# Minibinder substitutions against UPF0237 protein HMPREF9129_1571

The target is UPF0237 protein HMPREF9129_1571, from Bacillota.

Target sequence: MKAILTIIGKDFTGIVYRTSELLVKYNINILDINQTIMDDKFTAMMMVDLTNANTTFTEVVEGFDKLGEEIGVYIKIQNEDIFNKMHRI

Starting minibinder: SLESAIYYLLDYIQNRPGSLAEVIRRVGRVIRYAERYGGEKVAPIVRELRREKNRLRRLKRRGASDKEINKQLIRIIYVIVKIKDKMN

Computed backbone of the complex, before any changes:
């Protein structure tokens, strides 16, 4: 199963480090990275592979949502199929 | 310590734009700590980090865009976190 991890915030290294901790905790691999900086905000969309994840997708979603709340940044993870349907226009 | 080497690398990336040579040196320092104290369990991940460091060096030499550099930095930080997790 593939998913898209979307991150938007101001603290490049802090965001990358904290999100990497969760990815490693859940045993999730990064397949591809697209990023830019817009108006001093770091934005990234990462394609991630959950094939070897050590927990449920629901727990992964909750973990990233909680992380976003804790550090005050936008973080969402969505199943690739759901993501593609939302952005097909 | 490994934690200190990681801290100073991340602080440098955040606060010192434009000196990829220093970033590469600090990644090298993380590699040396992991080799010295991490043993065989981290060896494959350390080899991965060394490859990603060499890729950053090549991107630097060819004058790669900020987008390509930032993508490589994200990859490097992710691999460093894998090493930290494995050594704990």
């Amino acid at each position: 199963m593939k998913a898209i991890l979307t991150i938007i915030g101001k603290d490049f290294t802090g965001i990358v480090y904290r999100t990497s901790e969760l990815l490693v905790k859940y045993n999730i691999n990064i397949l591809d990275i697209n990023q830019t900086i817009m108006d001093d905000k770091f934005t990234a969309m990462m394609m991630v592979d959950l094939t070897n994840a050590n927990t449920t997708f629901t727990e992964v979603v909750e973990g990233f949502d909680k992380l976003g709340e804790e550090i005050g940044v936008y973080i969402k993870i969505q199943n690739e199929d759901i993501f593609n349907k939302m952005h097909r226009i | 310590s490994l934690e200190s080497a990681i801290y100073y690398l991340l602080d440098y990336i955040q606060n010192r734009p434009g000196s990829l040579a220093e970033v590469i040196r600090r990644v090298g320092r993380v590699i040396r700590y992991a080799e010295r104290y991490g043993g065989e369990k981290v060896a494959p991940i350390v080899r991965e980090l060394r490859r990603e460091k060499n890729r950053l060096r090549r991107l630097k030499r060819r004058g790669a865009s900020d987008k390509e550099i930032n993508k490589q930095l994200i990859r490097i930080i992710y691999v460093i976190v894998k090493i930290k997790d494995k050594m704990n």

Every structure and binding change described here comes from computation, not from measurement.

## Binder helices 1 and 4

Round 1 makes two binder substitutions, I6E and Y78F. In helix 1, I6 grazes target Y17. In helix 4, Y78 rests against target S20, L23, V24 and I30 and hydrogen-bonds to N29 and the I28 backbone. The pair is predicted to bind far more weakly than the baseline, here the starting design. No reliable pose emerges, and either the lost hydroxyl or the added charge could be responsible.

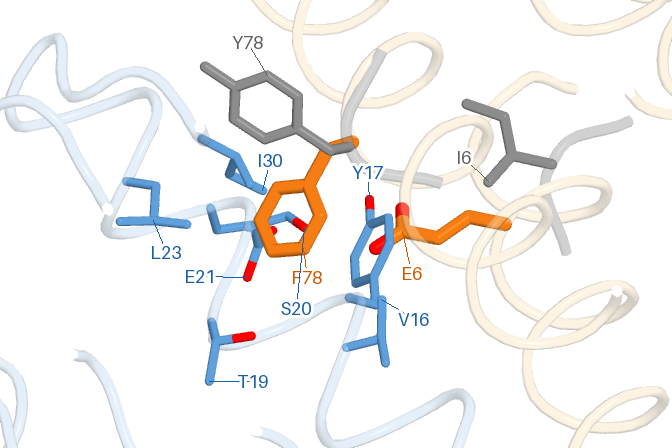
Y78F and I6E laid onto the earlier pose near target Y17, S20, L23 and I30, with old side chains gray, new ones orange and target residues blue. These views use one predicted model apiece and draw its polar contacts as dashes; the text counts only contacts that most of the models share.

Round 2 tries Q14F in helix 1, where the glutamine lies against target T13 and hydrogen-bonds to its side chain and backbone. This is predicted to be very harmful. The complex cannot be placed with confidence, perhaps because a bulky ring with no polar groups suits this loop poorly.

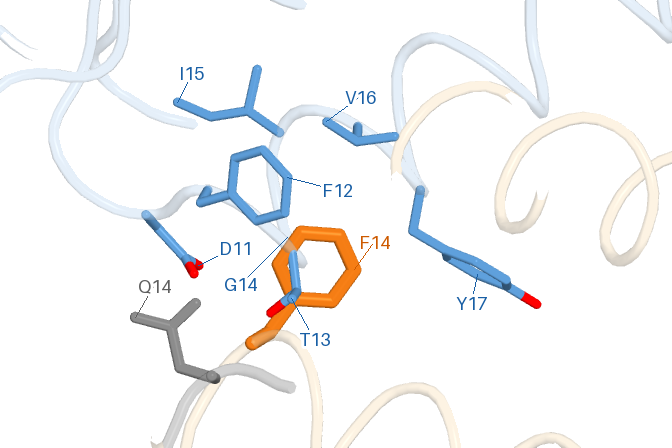
Q14F laid onto the earlier pose beside target F12, T13 and G14.

Round 3 combines I74A and R75K in helix 4. I74 nestles among target F12, V16, I33, Q35 and F42, while R75 contacts I30 and hydrogen-bonds to its backbone. Predicted binding is much weaker. There is no dependable pose; alanine would leave a largely hydrophobic patch unfilled, though the lysine may also contribute.

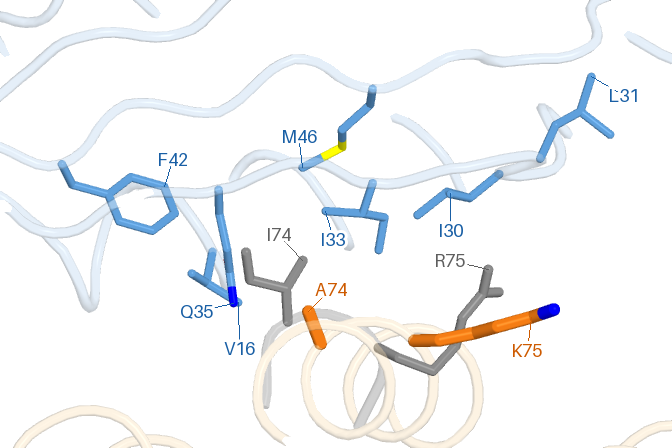
I74A and R75K with target V16, I30, I33, Q35 and F42.

Round 4 tests I13M at a helix 1 residue that leans on target F12. The variant is predicted to bind far more weakly. Its placement is uncertain, so contacts offer no explanation, but a flexible methionine may fit less well than a branched isoleucine.

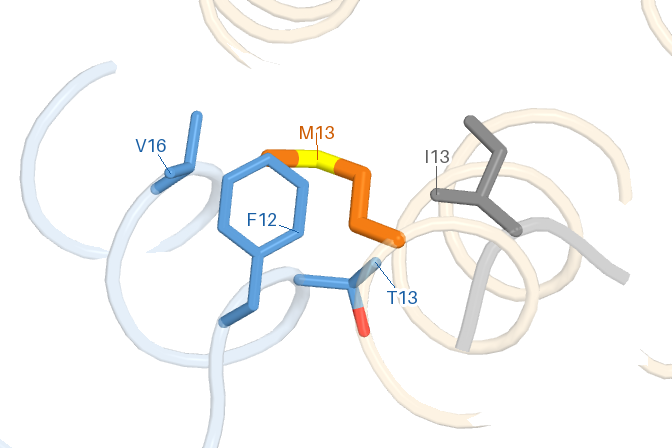
I13M laid onto the earlier pose near target F12, T13 and V16.

Round 5 pairs I6M, at the light contact with target Y17, with R75H, at the hydrogen bond to the target's I30 backbone. Together they are predicted to be harmless, with no clear gain, and the starting design remains the baseline. M6 settles against target Y17, while H75 only brushes I30 and I33. The arginine's bond seems dispensable, unless the methionine makes up for it.

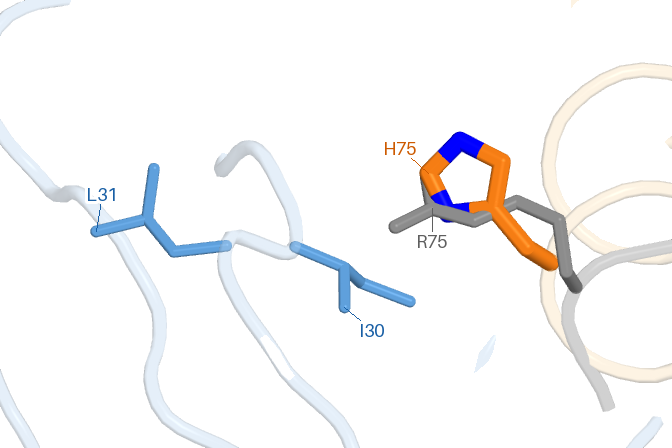
R75H beside target I30 and L31.

## Helix 4 and the loop after helix 1

Round 6 introduces K82L in helix 4, where the lysine lies against target V24. The design is predicted to bind more tightly and becomes the baseline. L82 keeps the V24 contact, and binder N70 now reaches target I37. Leucine may be a better nonpolar partner for valine in this setting, although the contacts change little.

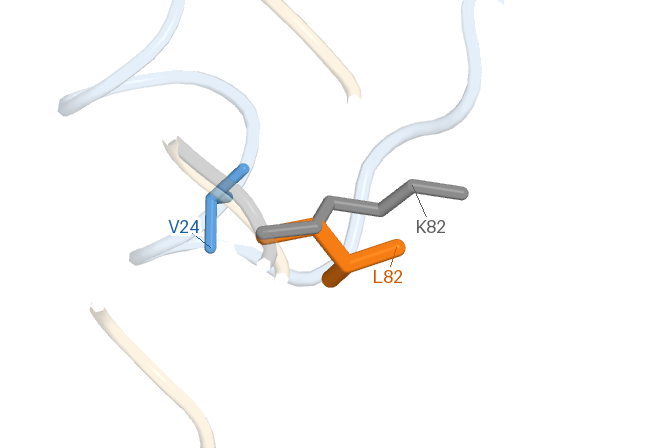
K82L next to target V24.

Round 7 makes R16H in a binder loop that has no lasting contact with the target. Predicted binding is essentially unchanged, and the substitution is not kept. H16 also stays clear of the target, which probably explains the tolerance despite small shifts around binder K67 and N70.

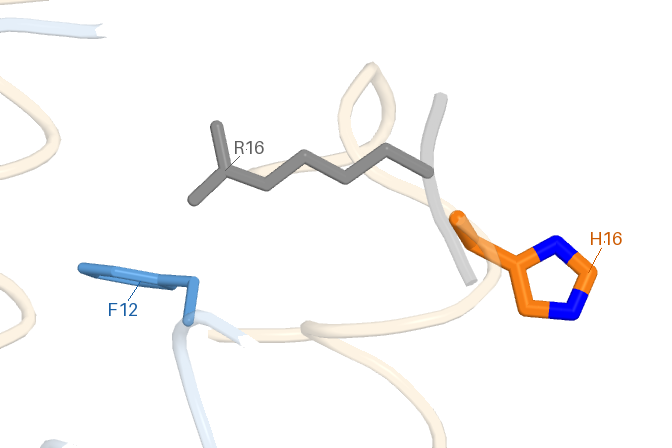
R16H with target F12.

Round 8 changes the same loop residue with R16L and adds L73A in helix 4, where the leucine just reaches target F12. The combination is predicted to be strongly harmful. Neither new residue holds a target contact, and helix 1 shifts: binder I6 and Y7 gain contacts, while L10 leaves target Y17 and Q14 loses its bond to the T13 backbone. L73 may help support the binder's helices, but this pair cannot establish that.

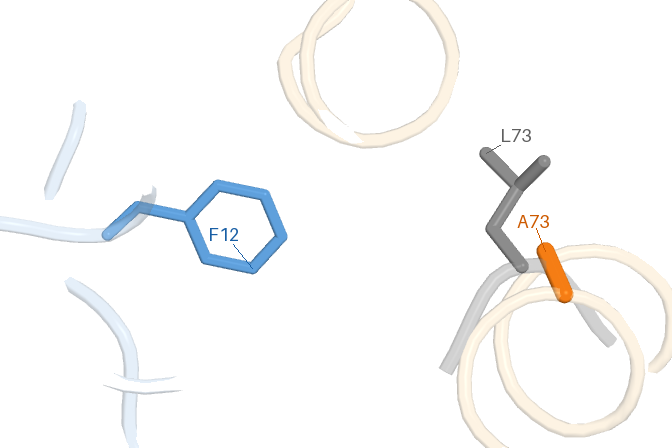
L73A near target F12.

Round 9 tries R75W, replacing the arginine that hydrogen-bonds to the target's I30 backbone. The model predicts much weaker binding. W75 spreads across target I30, L31, D32 and I33, yet helix 1 shifts as in round 8. The variant with H75 also gave up the hydrogen bond and was tolerated, so tryptophan's bulk is the likelier problem. Touching more of the target does not guarantee a better fit.

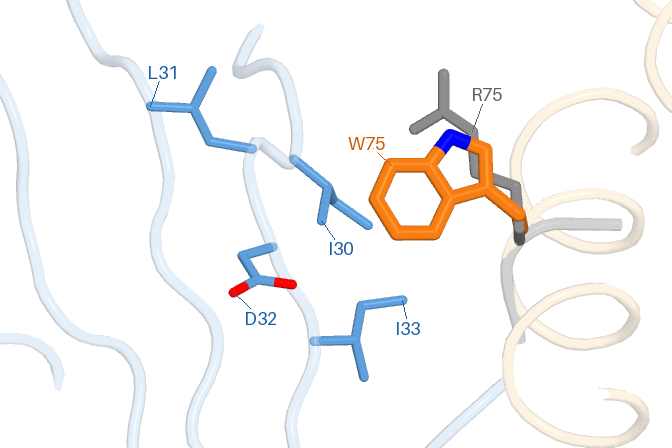
R75W against target I30, L31, D32 and I33.

## Around the target's T13 loop and adjoining helix

Round 10 joins Q14R with K67H. Q14 hydrogen-bonds to target T13, and K67, in helix 4, bonds to target N34 and, through its own backbone, to Q35. This variant is predicted to bind far more weakly. It has no trustworthy pose, and since both substitutions alter polar contacts, neither can be singled out.

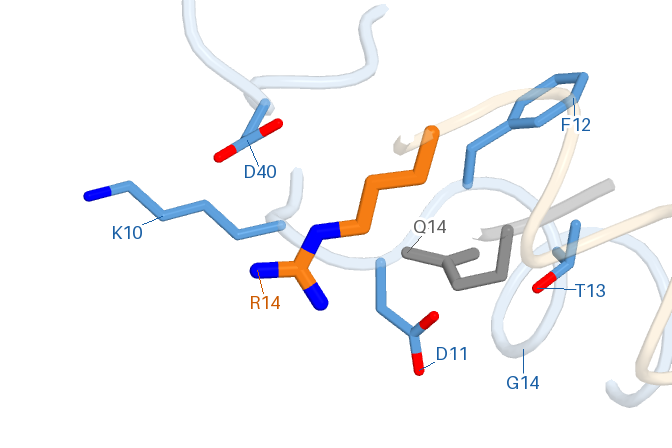
Q14R laid onto the earlier pose near target D11, F12, T13 and D40.

Round 11 combines Y8F, at a helix 1 position with no persistent target contact, and Q14F, at the hydrogen bonds to target T13. A large loss of binding is predicted. The pose is again unresolved, as with Q14F alone, so little can be learned about Y8F.

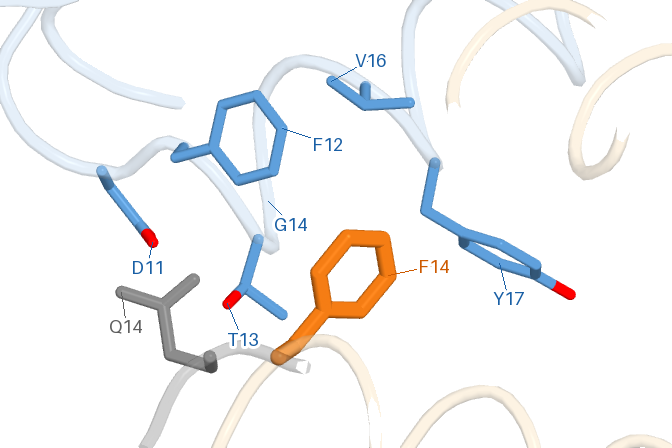
Q14F with target D11, F12, T13 and G14.

Round 12 makes L73M and I77K in helix 4. L73 skims target F12, and I77 sits against target V16 and Y17. The pair is predicted to be very harmful. No convincing complex forms; burying a charge beside V16 is a plausible cause, though the methionine's share is unknown.

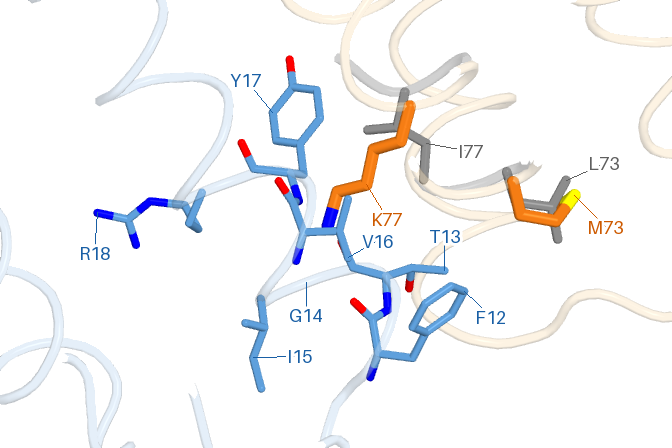
I77K and L73M laid onto the earlier pose near target F12, V16 and Y17.

Round 13 tests L10E in helix 1, where the leucine rests on target Y17. It is predicted to be helpful and joins L82 in the baseline. E10 hydrogen-bonds to the backbone of target G14, I15, V16 and Y17 and fits against G14 and V16. A target helix begins here, and the first turn of a helix exposes NH groups that a carboxylate can cap, which probably explains the gain. Binder E3 and I6 also engage target Y17, while Q14 lets go of T13.

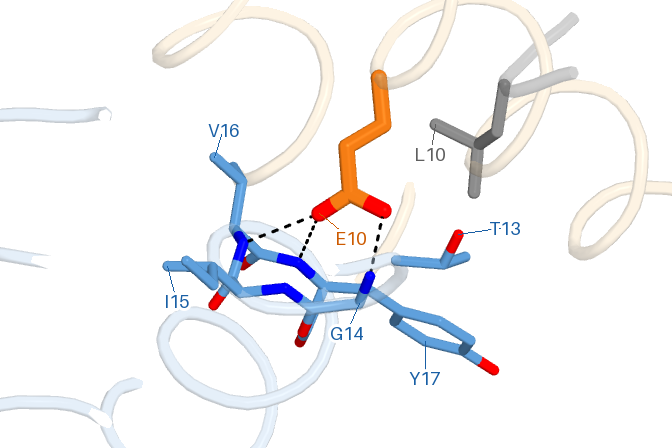
L10E at target G14, I15, V16 and Y17, with the old binder laid onto the new pose.

Round 14 tries I77E, replacing the isoleucine that covers target V16. The design is predicted to bind much more weakly. No reliable pose is found. Unlike E10, this glutamate presumably meets a nonpolar surface with nothing to repay the loss of its surrounding water.

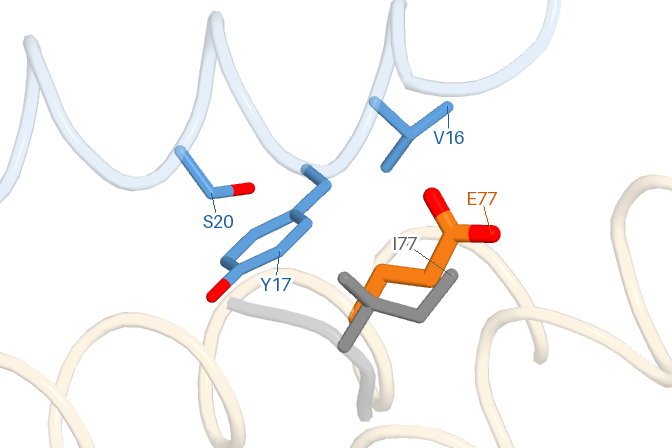
I77E laid onto the earlier pose near target V16, Y17 and S20.

Round 15 pairs Q14R with L82K. Q14 now only brushes target F12 and I37, and L82 lies against target V24. Binding is predicted to be tighter, and both substitutions enter the baseline alongside E10. R14 rests against target D11, whose negative charge may suit it, and the restored K82 still contacts V24. Neither can be credited alone. Q14R fared badly in round 10, but it then came with K67H and without E10, so context appears to matter.

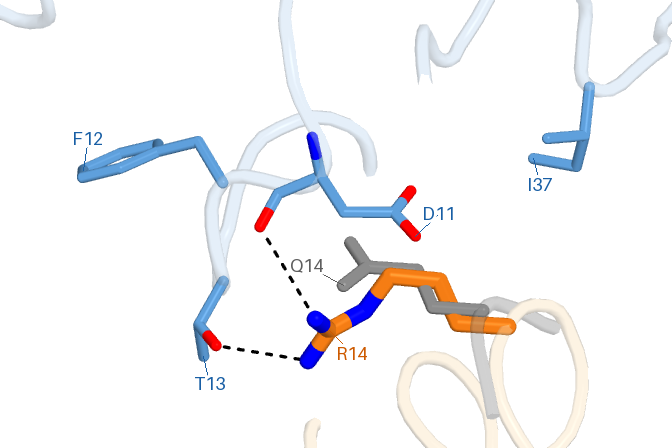
Q14R beside target D11, F12, T13 and I37.

## Facing the target's Q35, V16 and Y17

Round 16 makes I13H, at a residue that now sits lightly against target Q35. This is predicted to be highly harmful. H13 hydrogen-bonds to target Q35 and contacts F42, but binder N70 loses its own bond to Q35, and binder K84 loses its bond to target Y17. The new interaction seems to come at the expense of existing ones.

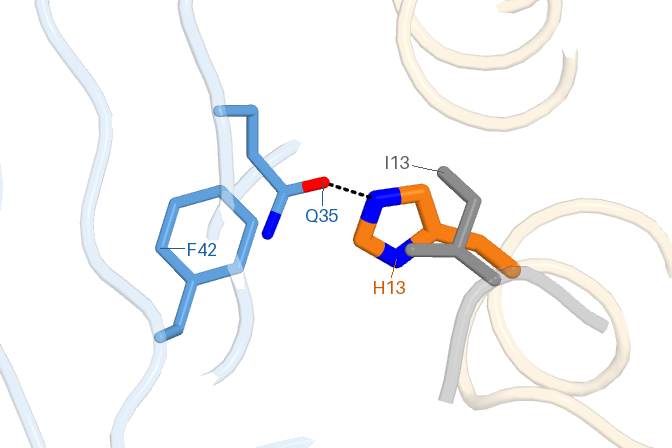
I13H with target Q35 and F42.

Round 17 introduces V81R in helix 4, where the valine fits among target Y17, S20, E21 and V24. Far weaker binding is predicted. The binder adopts a different pose, with R81 hydrogen-bonding to target Y74. The original site probably has no room for a long, charged side chain.

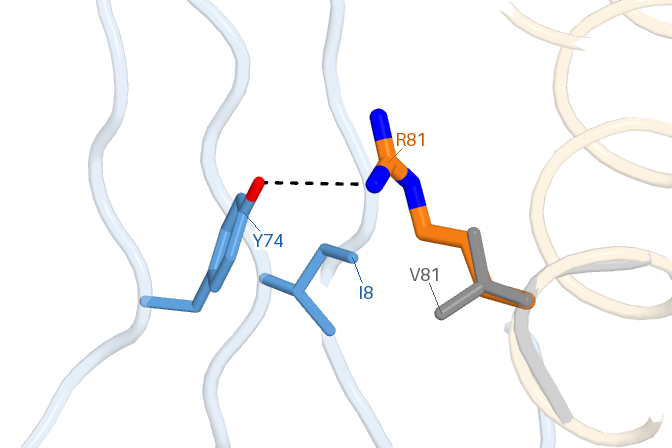
V81R near target I8 and Y74, with the old binder laid onto the new pose.

Round 18 combines Y7F and E10Q. Y7 lies against target T13 and Y17, and E10 bonds to the target backbone from G14 to Y17. The pair is predicted to bind much more weakly. F7 keeps only target Y17, while Q10 touches F12 and V16 and retains just the Y17 backbone bond. A neutral amide would be a poorer helix cap than a carboxylate, although the missing tyrosine hydroxyl may matter too.

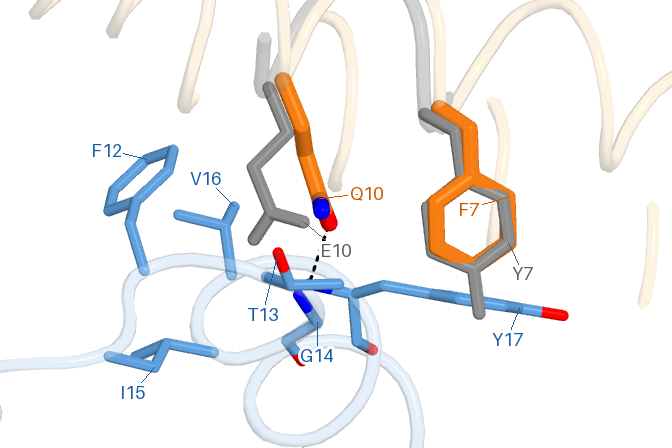
E10Q and Y7F with target T13, G14, I15, V16 and Y17.

Round 19 tests I77Q at the contact with target V16. It is predicted to be severely harmful. The pose is uncertain, as it was with lysine and glutamate here, suggesting that even an uncharged polar group cannot replace the isoleucine.

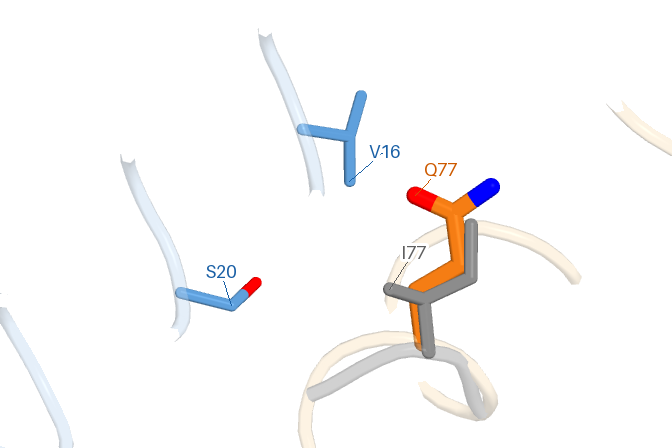
I77Q laid onto the earlier pose near target V16 and S20.

## The whole interface

The best design is the baseline from round 15. It differs from the start by L10E and Q14R, with position 82 back to lysine. It is predicted to bind far more tightly than the starting design, and its interface is modelled with confidence.

Final minibinder: SLESAIYYLEDYIRNRPGSLAEVIRRVGRVIRYAERYGGEKVAPIVRELRREKNRLRRLKRRGASDKEINKQLIRIIYVIVKIKDKMN

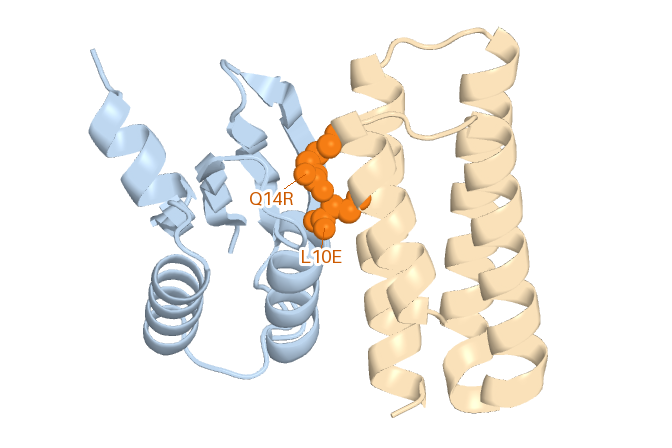
The final complex, with the target pale blue, the binder pale orange and side chains that differ from the start as orange spheres.

In helix 1, the predictions favor a glutamate at binder position 10 to cap the target backbone from G14 to Y17. Binder E3, I6 and Y7 gather around target Y17, and isoleucine is preferred over methionine or histidine at position 13. With E10 present, arginine at 14 appears to suit target D11, whereas phenylalanine fared poorly in the earlier designs.

In helix 4, the predictions favor branched hydrophobic side chains: binder I77 on target V16, V81 between target Y17 and V24, and probably I74 against target V16 and I33. Binder Y78 supplies both a ring for packing and a hydroxyl for target I28 and N29, though it was never changed alone. Binder K67, N70, K71 and K84 add polar contacts with target N34, Q35, D32 and Y17, respectively, while position 82 accepts leucine or lysine.

The predictions argue against polar or charged residues at binder position 77, arginine at 81 and tryptophan at 75, and against new contacts that displace established hydrogen bonds without offering something better.